Interviewer: The target is a bacterial DUF2948 domain-containing protein: MIVELQLKGLKNKVDSSLKLKAFDEEGLTIISSLCQDSIIKINEFGYEQKSKRFAILMNRFCHEKENNKRIRSALHFDYVQKIKMKNINTKNKDETLVMLAVRFEVASMPSGSIVIEFSGNKAINLTIENIEVFLTDIGDSWVTNRKPDHDVD

The starting design is a 71-residue minibinder: NLSPEEIQEFMEEFIKLVLAYRERLKKGESVYFEDEESLNTFINFLVIQFERAIKRGDAAAIRKLFRFMRR

How does it sit?

Designer: Its first helix lies along the target's N-terminal helix, near Leu7 and Leu10. The following loop pairs with the backbone of target Lys19 and Lys21. The second helix reaches target Ile30, Leu34 and Glu64, and the third touches target Thr29 and Ile30. Every structure and binding verdict here is computed, not measured.

Interviewer: Does the first trial, Asn40 to Gln, make this a weaker binder?

Designer: No, it is predicted to be stronger. Asn40 hydrogen-bonds to target Asn12, whereas Gln bonds to the backbone of target Leu10 and rests against Asn12 and Val14. The longer reach may help, as may a new salt bridge between binder Glu51 and target Lys11. This becomes the running best.

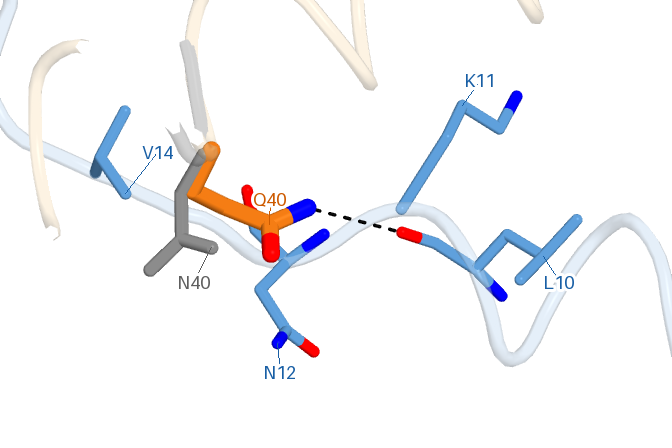
Asn40 to Gln near target Leu10, Asn12 and Val14, with the old side chain gray, the new one orange and target residues blue. Here and below, any dashes link polar atoms that lie close in one sampled model; the discussion ignores those that don't recur across predictions.

Interviewer: Is Val31 to Glu with Phe68 to Trp better, worse or the same?

Designer: Far worse, by prediction. Val31 grazes target Lys21, and Phe68 lies against target Thr29 and Ile30. The variant has no reliable placement, so contacts cannot say which mutation is responsible.

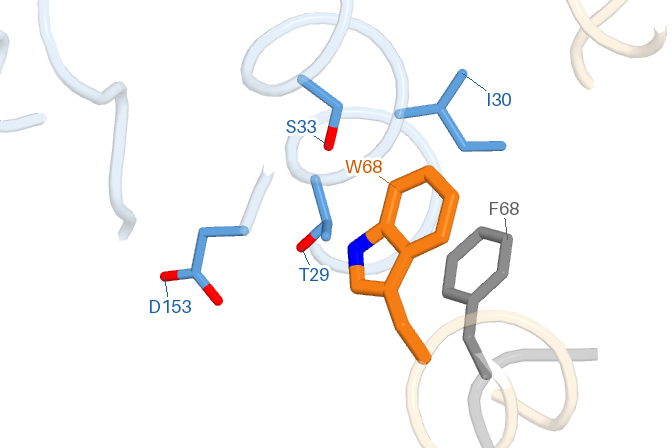
Phe68 to Trp near target Thr29, Ile30 and Ser33.

Interviewer: Tell me whether Arg24 to His with Phe45 to Tyr leaves binding better or worse.

Designer: Better in the model, and both carry forward. His24 hydrogen-bonds to target Glu26, which Arg hardly reaches, while binder Tyr21 and Ser30 gain bonds to target Glu26 and Asp24. Tyr45 keeps the same neighbours as Phe. The added bonds may explain the gain, but neither mutation is isolated.

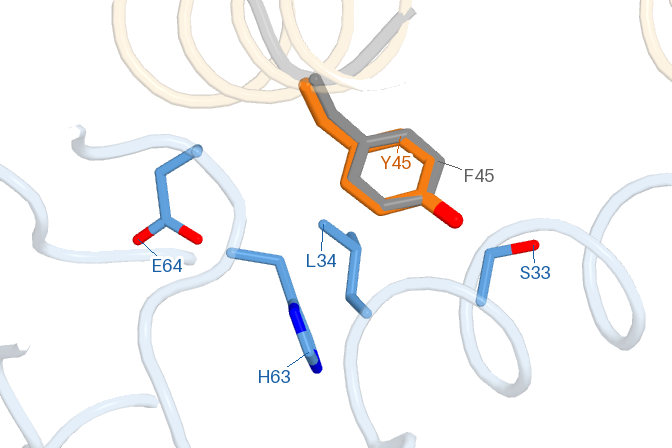
Phe45 to Tyr among target Ser33, Leu34, His63 and Glu64.

Interviewer: Does Tyr45 to Phe with Ile48 to Thr weaken the binder?

Designer: Yes, predicted binding is far weaker, with no dependable pose. In the running best, Ile48 meets target Lys11 and Glu64 through Glu66. The smaller, polar Thr may cover them poorly, though Tyr45 loses its hydroxyl at the same time.

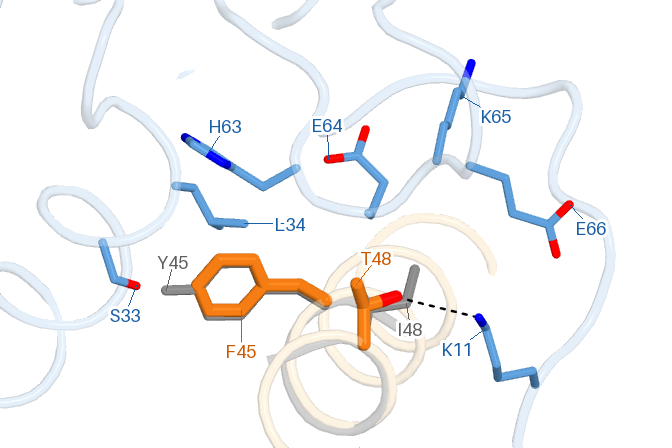
Tyr45 to Phe and Ile48 to Thr near target Lys11, Leu34, Glu64 and Glu66.

Interviewer: How does Phe33 to Leu with Tyr45 to Phe compare with the running best?

Designer: It is predicted to be far worse. Leu33 keeps target Leu20 but loses Ile30, while Phe45 keeps Tyr's contacts. A ring may be needed to span those hydrophobic residues, but either mutation could contribute.

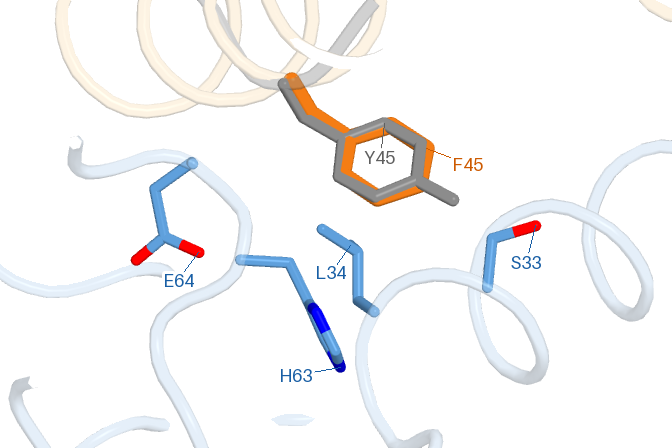
Tyr45 to Phe beside target Ser33, Leu34, His63 and Glu64.

Interviewer: Does Tyr32 to Met leave binding better or worse?

Designer: Neither; computed binding is about equal, and Tyr stays. Met gives up the hydrogen bonds to target Asp24 and Glu26 but touches Phe23 and keeps the backbone pairing with Lys21. New bonds from binder Ser30 to target Phe23 and Glu26 may compensate.

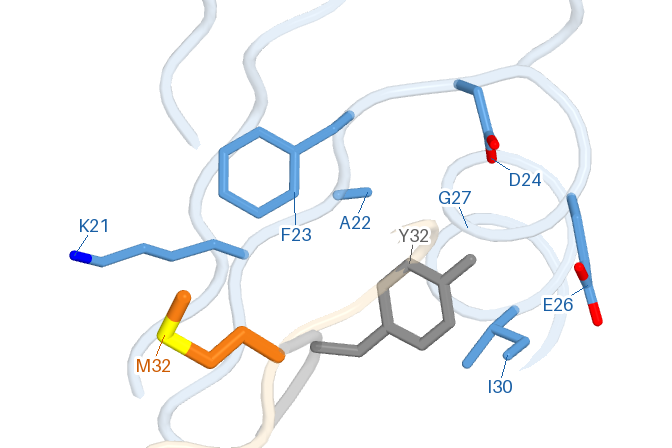
Tyr32 to Met near target Lys21, Phe23, Asp24 and Glu26.

Interviewer: Is the binder weaker with Glu12 to Lys?

Designer: Yes, weaker in the prediction. Glu12 only brushes target Val3, and Lys finds no steady partner. Binder Ile15 and Leu19 lose contacts with the target's N-terminal helix while other residues gain them, so the charge reversal may shift how the helices meet.

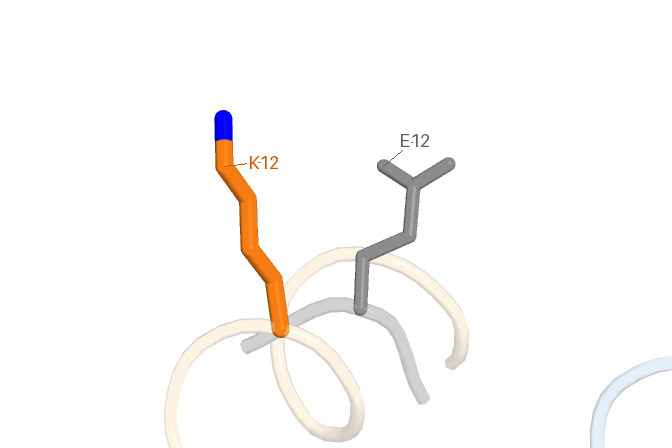
Glu12 to Lys, with the old binder laid onto the new pose and no target residue close enough to draw.

Interviewer: Is Gln8 to Glu better, worse or the same?

Designer: Better, as modelled, and it joins the running best. Both side chains just skim target Val3, so the contacts do not explain the gain.

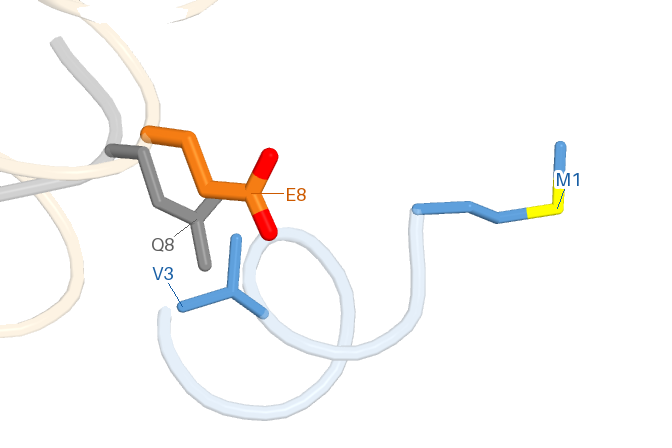
Gln8 to Glu near target Met1 and Val3.

Interviewer: Tell me whether Val31 to Glu alone helps or hurts.

Designer: It hurts predicted binding. Val sits lightly by target Lys21, whereas Glu brings a negative charge close to target Asp24. Repulsion may contribute, though contacts along the binder's first helix also change.

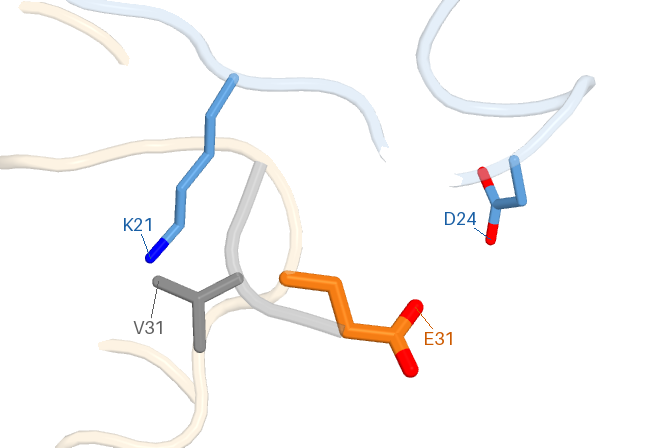
Val31 to Glu near target Lys21 and Asp24.

Interviewer: Does Thr41 to Ala with Phe42 to Trp make a weaker binder?

Designer: A stronger one is predicted, and both are kept. Ala41 lets go of target Leu18 but retains Glu64. Trp42 holds target Ile30 and Leu34 and adds Ser33. A broader ring beside a smaller neighbour may fit better, even though binder Tyr21 and His24 lose their bonds to target Glu26. The credit belongs to the pair.

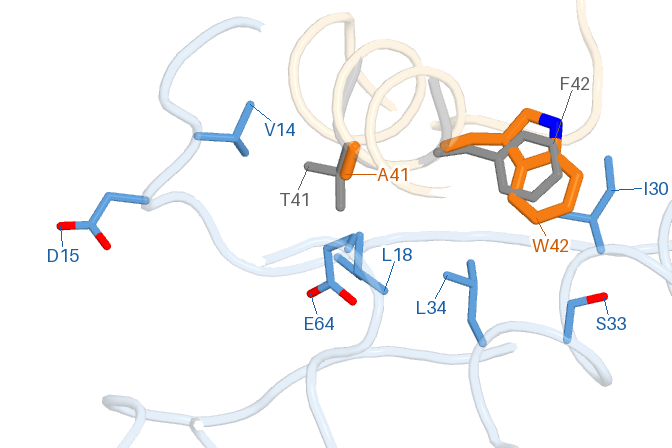
Thr41 to Ala and Phe42 to Trp near target Leu18, Ile30, Ser33, Leu34 and Glu64.

Interviewer: Where does Gln40 to Met with Phe50 to Tyr stand against the running best?

Designer: Far below it in predicted binding. Met40 lacks Gln's amide and loses the bond to target Leu10, along with the Val14 contact. Tyr50 still meets target Leu7 but brings a hydroxyl to a hydrophobic spot. Either could be costly.

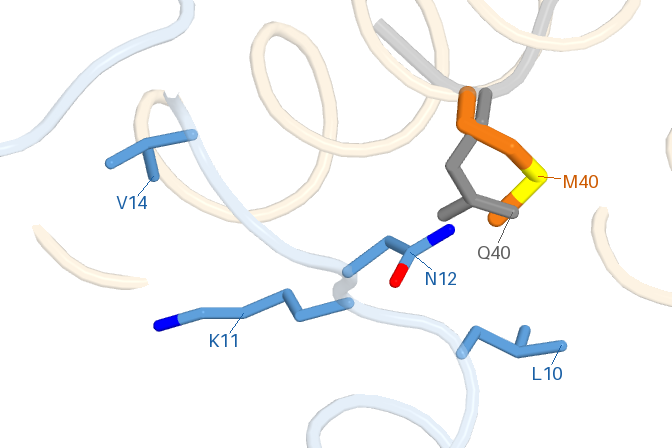
Gln40 to Met near target Leu10, Asn12 and Val14.

Interviewer: Is binding better or worse after Ala41 to Asn with Phe50 to Thr?

Designer: Worse, the prediction says. Asn41 adds a bond to the backbone of target Asp15 and a contact with Leu18. Thr50 still touches target Leu7 but offers less hydrophobic surface, which may outweigh those gains. This trial cannot separate the two.

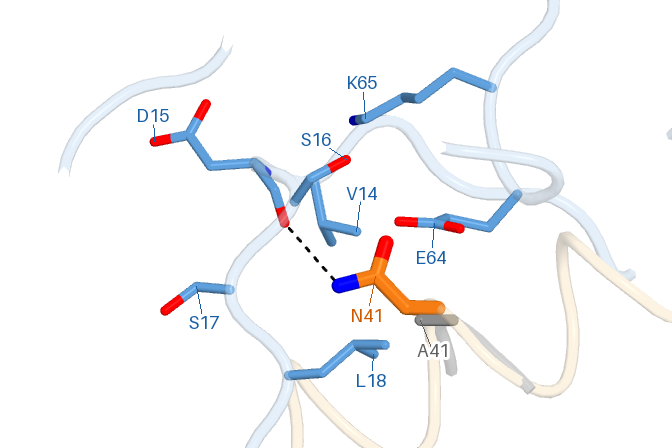
Ala41 to Asn near target Asp15, Leu18 and Glu64.

Interviewer: Does Val31 to Ala weaken binding?

Designer: Yes, it is expected to. Both residues only graze target Lys21 and Phe23, so local contacts give no explanation. Since Glu also does worse here, Val's branched side chain may help keep the binder's loop extended for backbone pairing.

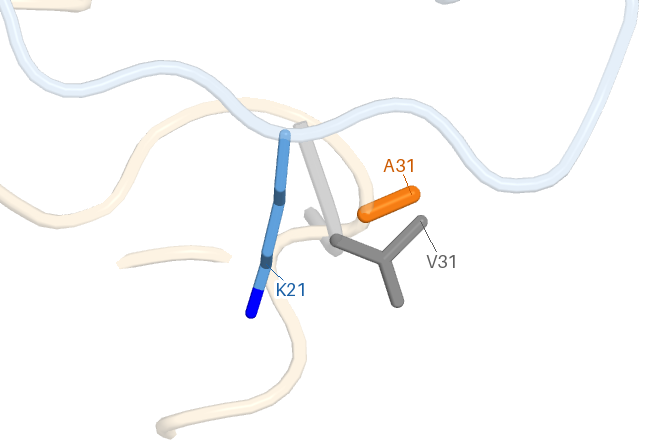
Val31 to Ala beside target Lys21.

Interviewer: Is Ile15 to Met better, worse or the same?

Designer: Far worse in the model. Ile15 nestles among target Val3, Gln6 and Leu7. Met reaches target Leu10 instead, and binder Val18 loses its contact there. The compact Ile may set the alignment of the two helices.

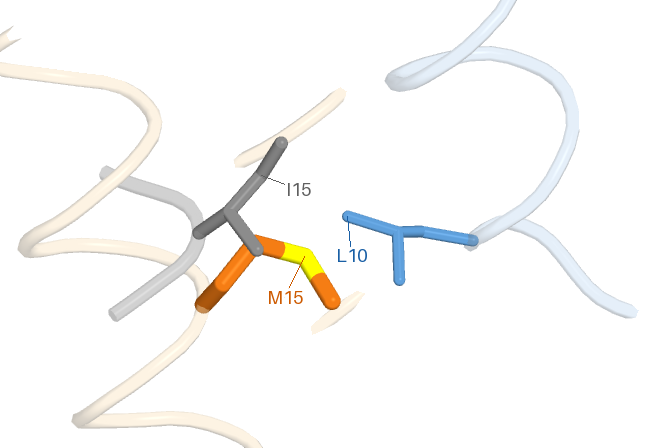
Ile15 to Met near target Leu10, with the old binder laid onto the new pose.

Interviewer: Tell me whether Ser38 to Glu leaves binding better or worse.

Designer: Predicted binding is far worse, and no credible complex emerges. Ser38 hydrogen-bonds to the backbone of target Lys19. There is probably too little room there for a longer, charged side chain.

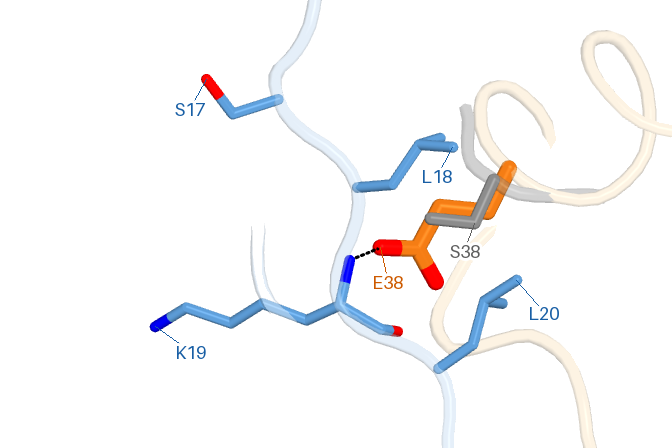
Ser38 to Glu near target Leu18, Lys19 and Leu20.

Interviewer: Does Glu34 to Trp make the binder weaker?

Designer: Yes, far weaker by prediction. Trp keeps the backbone pairing with target Lys19 and even adds a contact with Leu20. However, it removes a negative charge beside target Lys19 and Lys21, which plausibly matters more than the added surface.

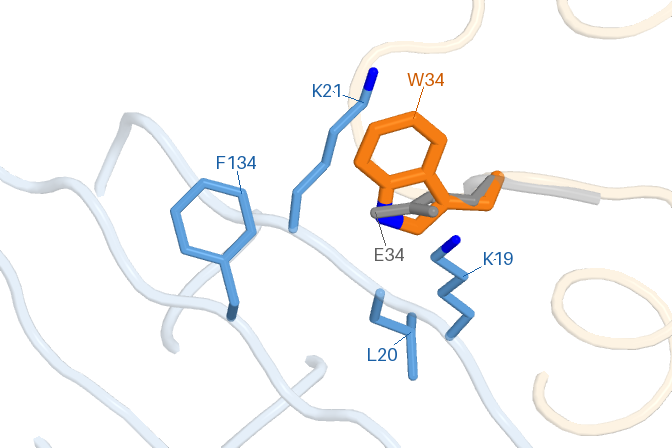
Glu34 to Trp near target Lys19, Leu20, Lys21 and Phe134.

Interviewer: How does Tyr32 to Arg with Gln40 to Phe compare?

Designer: About the same, as computed, so the running best stays. Arg32 keeps the backbone pairing with target Lys21, despite their like charges, but loses the bonds to Asp24 and Glu26. Phe40 touches target Asn12 without bonding to Leu10. New hydrogen bonds from binder His24 and Ser30 may offset this, so Gln40's bond does not look indispensable.

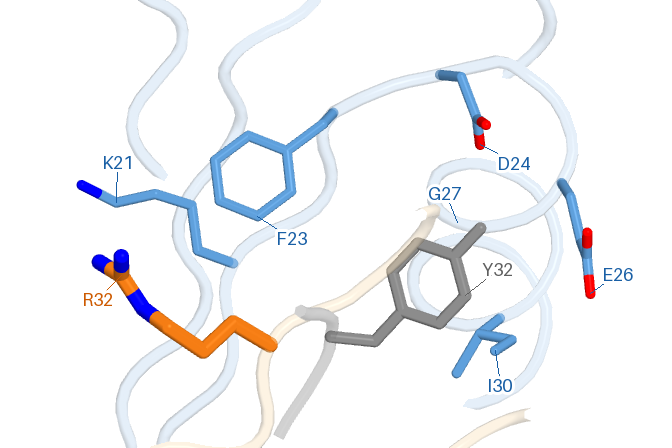
Tyr32 to Arg near target Lys21, Phe23, Asp24 and Glu26.

Interviewer: Does Ala41 to His with Ile43 to Tyr help or hurt?

Designer: It hurts greatly in the prediction, leaving the binder's placement uncertain. Ala41 sits against target Glu64, and Ile43 scarcely reaches target Leu10. The bulkier side chains may crowd the interface, but there are no reliable contacts to confirm that.

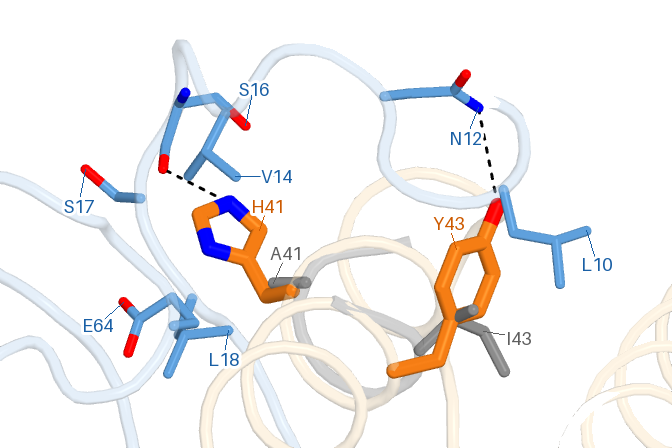
Ala41 to His and Ile43 to Tyr near target Leu10, Leu18 and Glu64.

Interviewer: Is the binder weaker with Tyr45 to Asn?

Designer: Yes, modelled binding is far weaker. Asn hydrogen-bonds to target Ser33 and still touches Leu34, but loses His63 and Glu64. The new bonds apparently cannot replace a ring spanning that stretch.

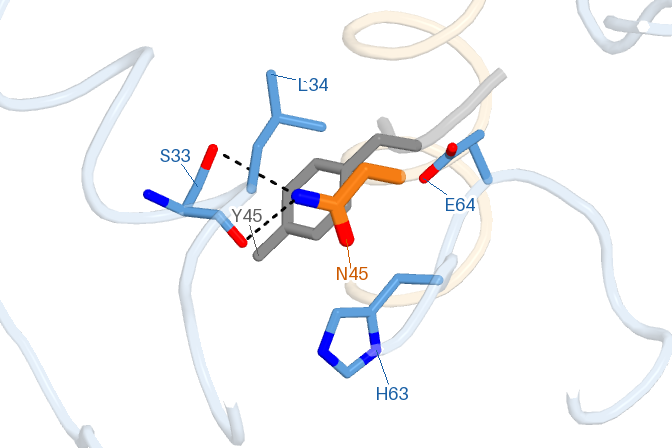
Tyr45 to Asn among target Ser33, Leu34, His63 and Glu64.

Interviewer: Which design ranks best overall?

Designer: The one combining Gln8 to Glu, Arg24 to His, Asn40 to Gln, Thr41 to Ala, Phe42 to Trp and Phe45 to Tyr. It is predicted to bind far better than the start, with a confidently modelled interface.

Its sequence is: NLSPEEIEEFMEEFIKLVLAYREHLKKGESVYFEDEESLQAWINYLVIQFERAIKRGDAAAIRKLFRFMRR

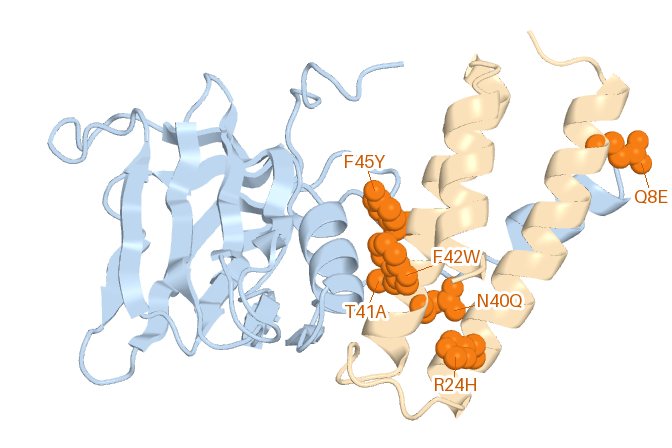
The final complex, with the target pale blue, the binder pale orange and side chains that differ from the start as orange spheres.

Interviewer: What does this target want from a binder?

Designer: The predictions favor hydrophobic cover for the target's N-terminal helix, supplied by binder Ile15 with Phe14, Val18, Leu19, Val47 and Phe50. Around target Ile30 and Leu34, they favor aromatic rings at binder positions 33, 42 and 45, with a small Ala41 alongside, although most of that evidence comes from paired mutations.

Along the target's strand, they favor backbone pairing through binder positions 32 and 34, with Val at 31, an acidic residue at 34 and a small hydrogen-bonding Ser at 38. The side chain at 32 can vary. Gln is preferred to Asn at binder position 40, and Glu does better than the alternatives tried at 8 and 12.

They disfavor Glu at binder positions 31 or 38, Ala at 31, Lys at 12, Met at 15, Trp in place of the charge at 34, and trading the ring at 45 for a short polar side chain, even one that adds hydrogen bonds.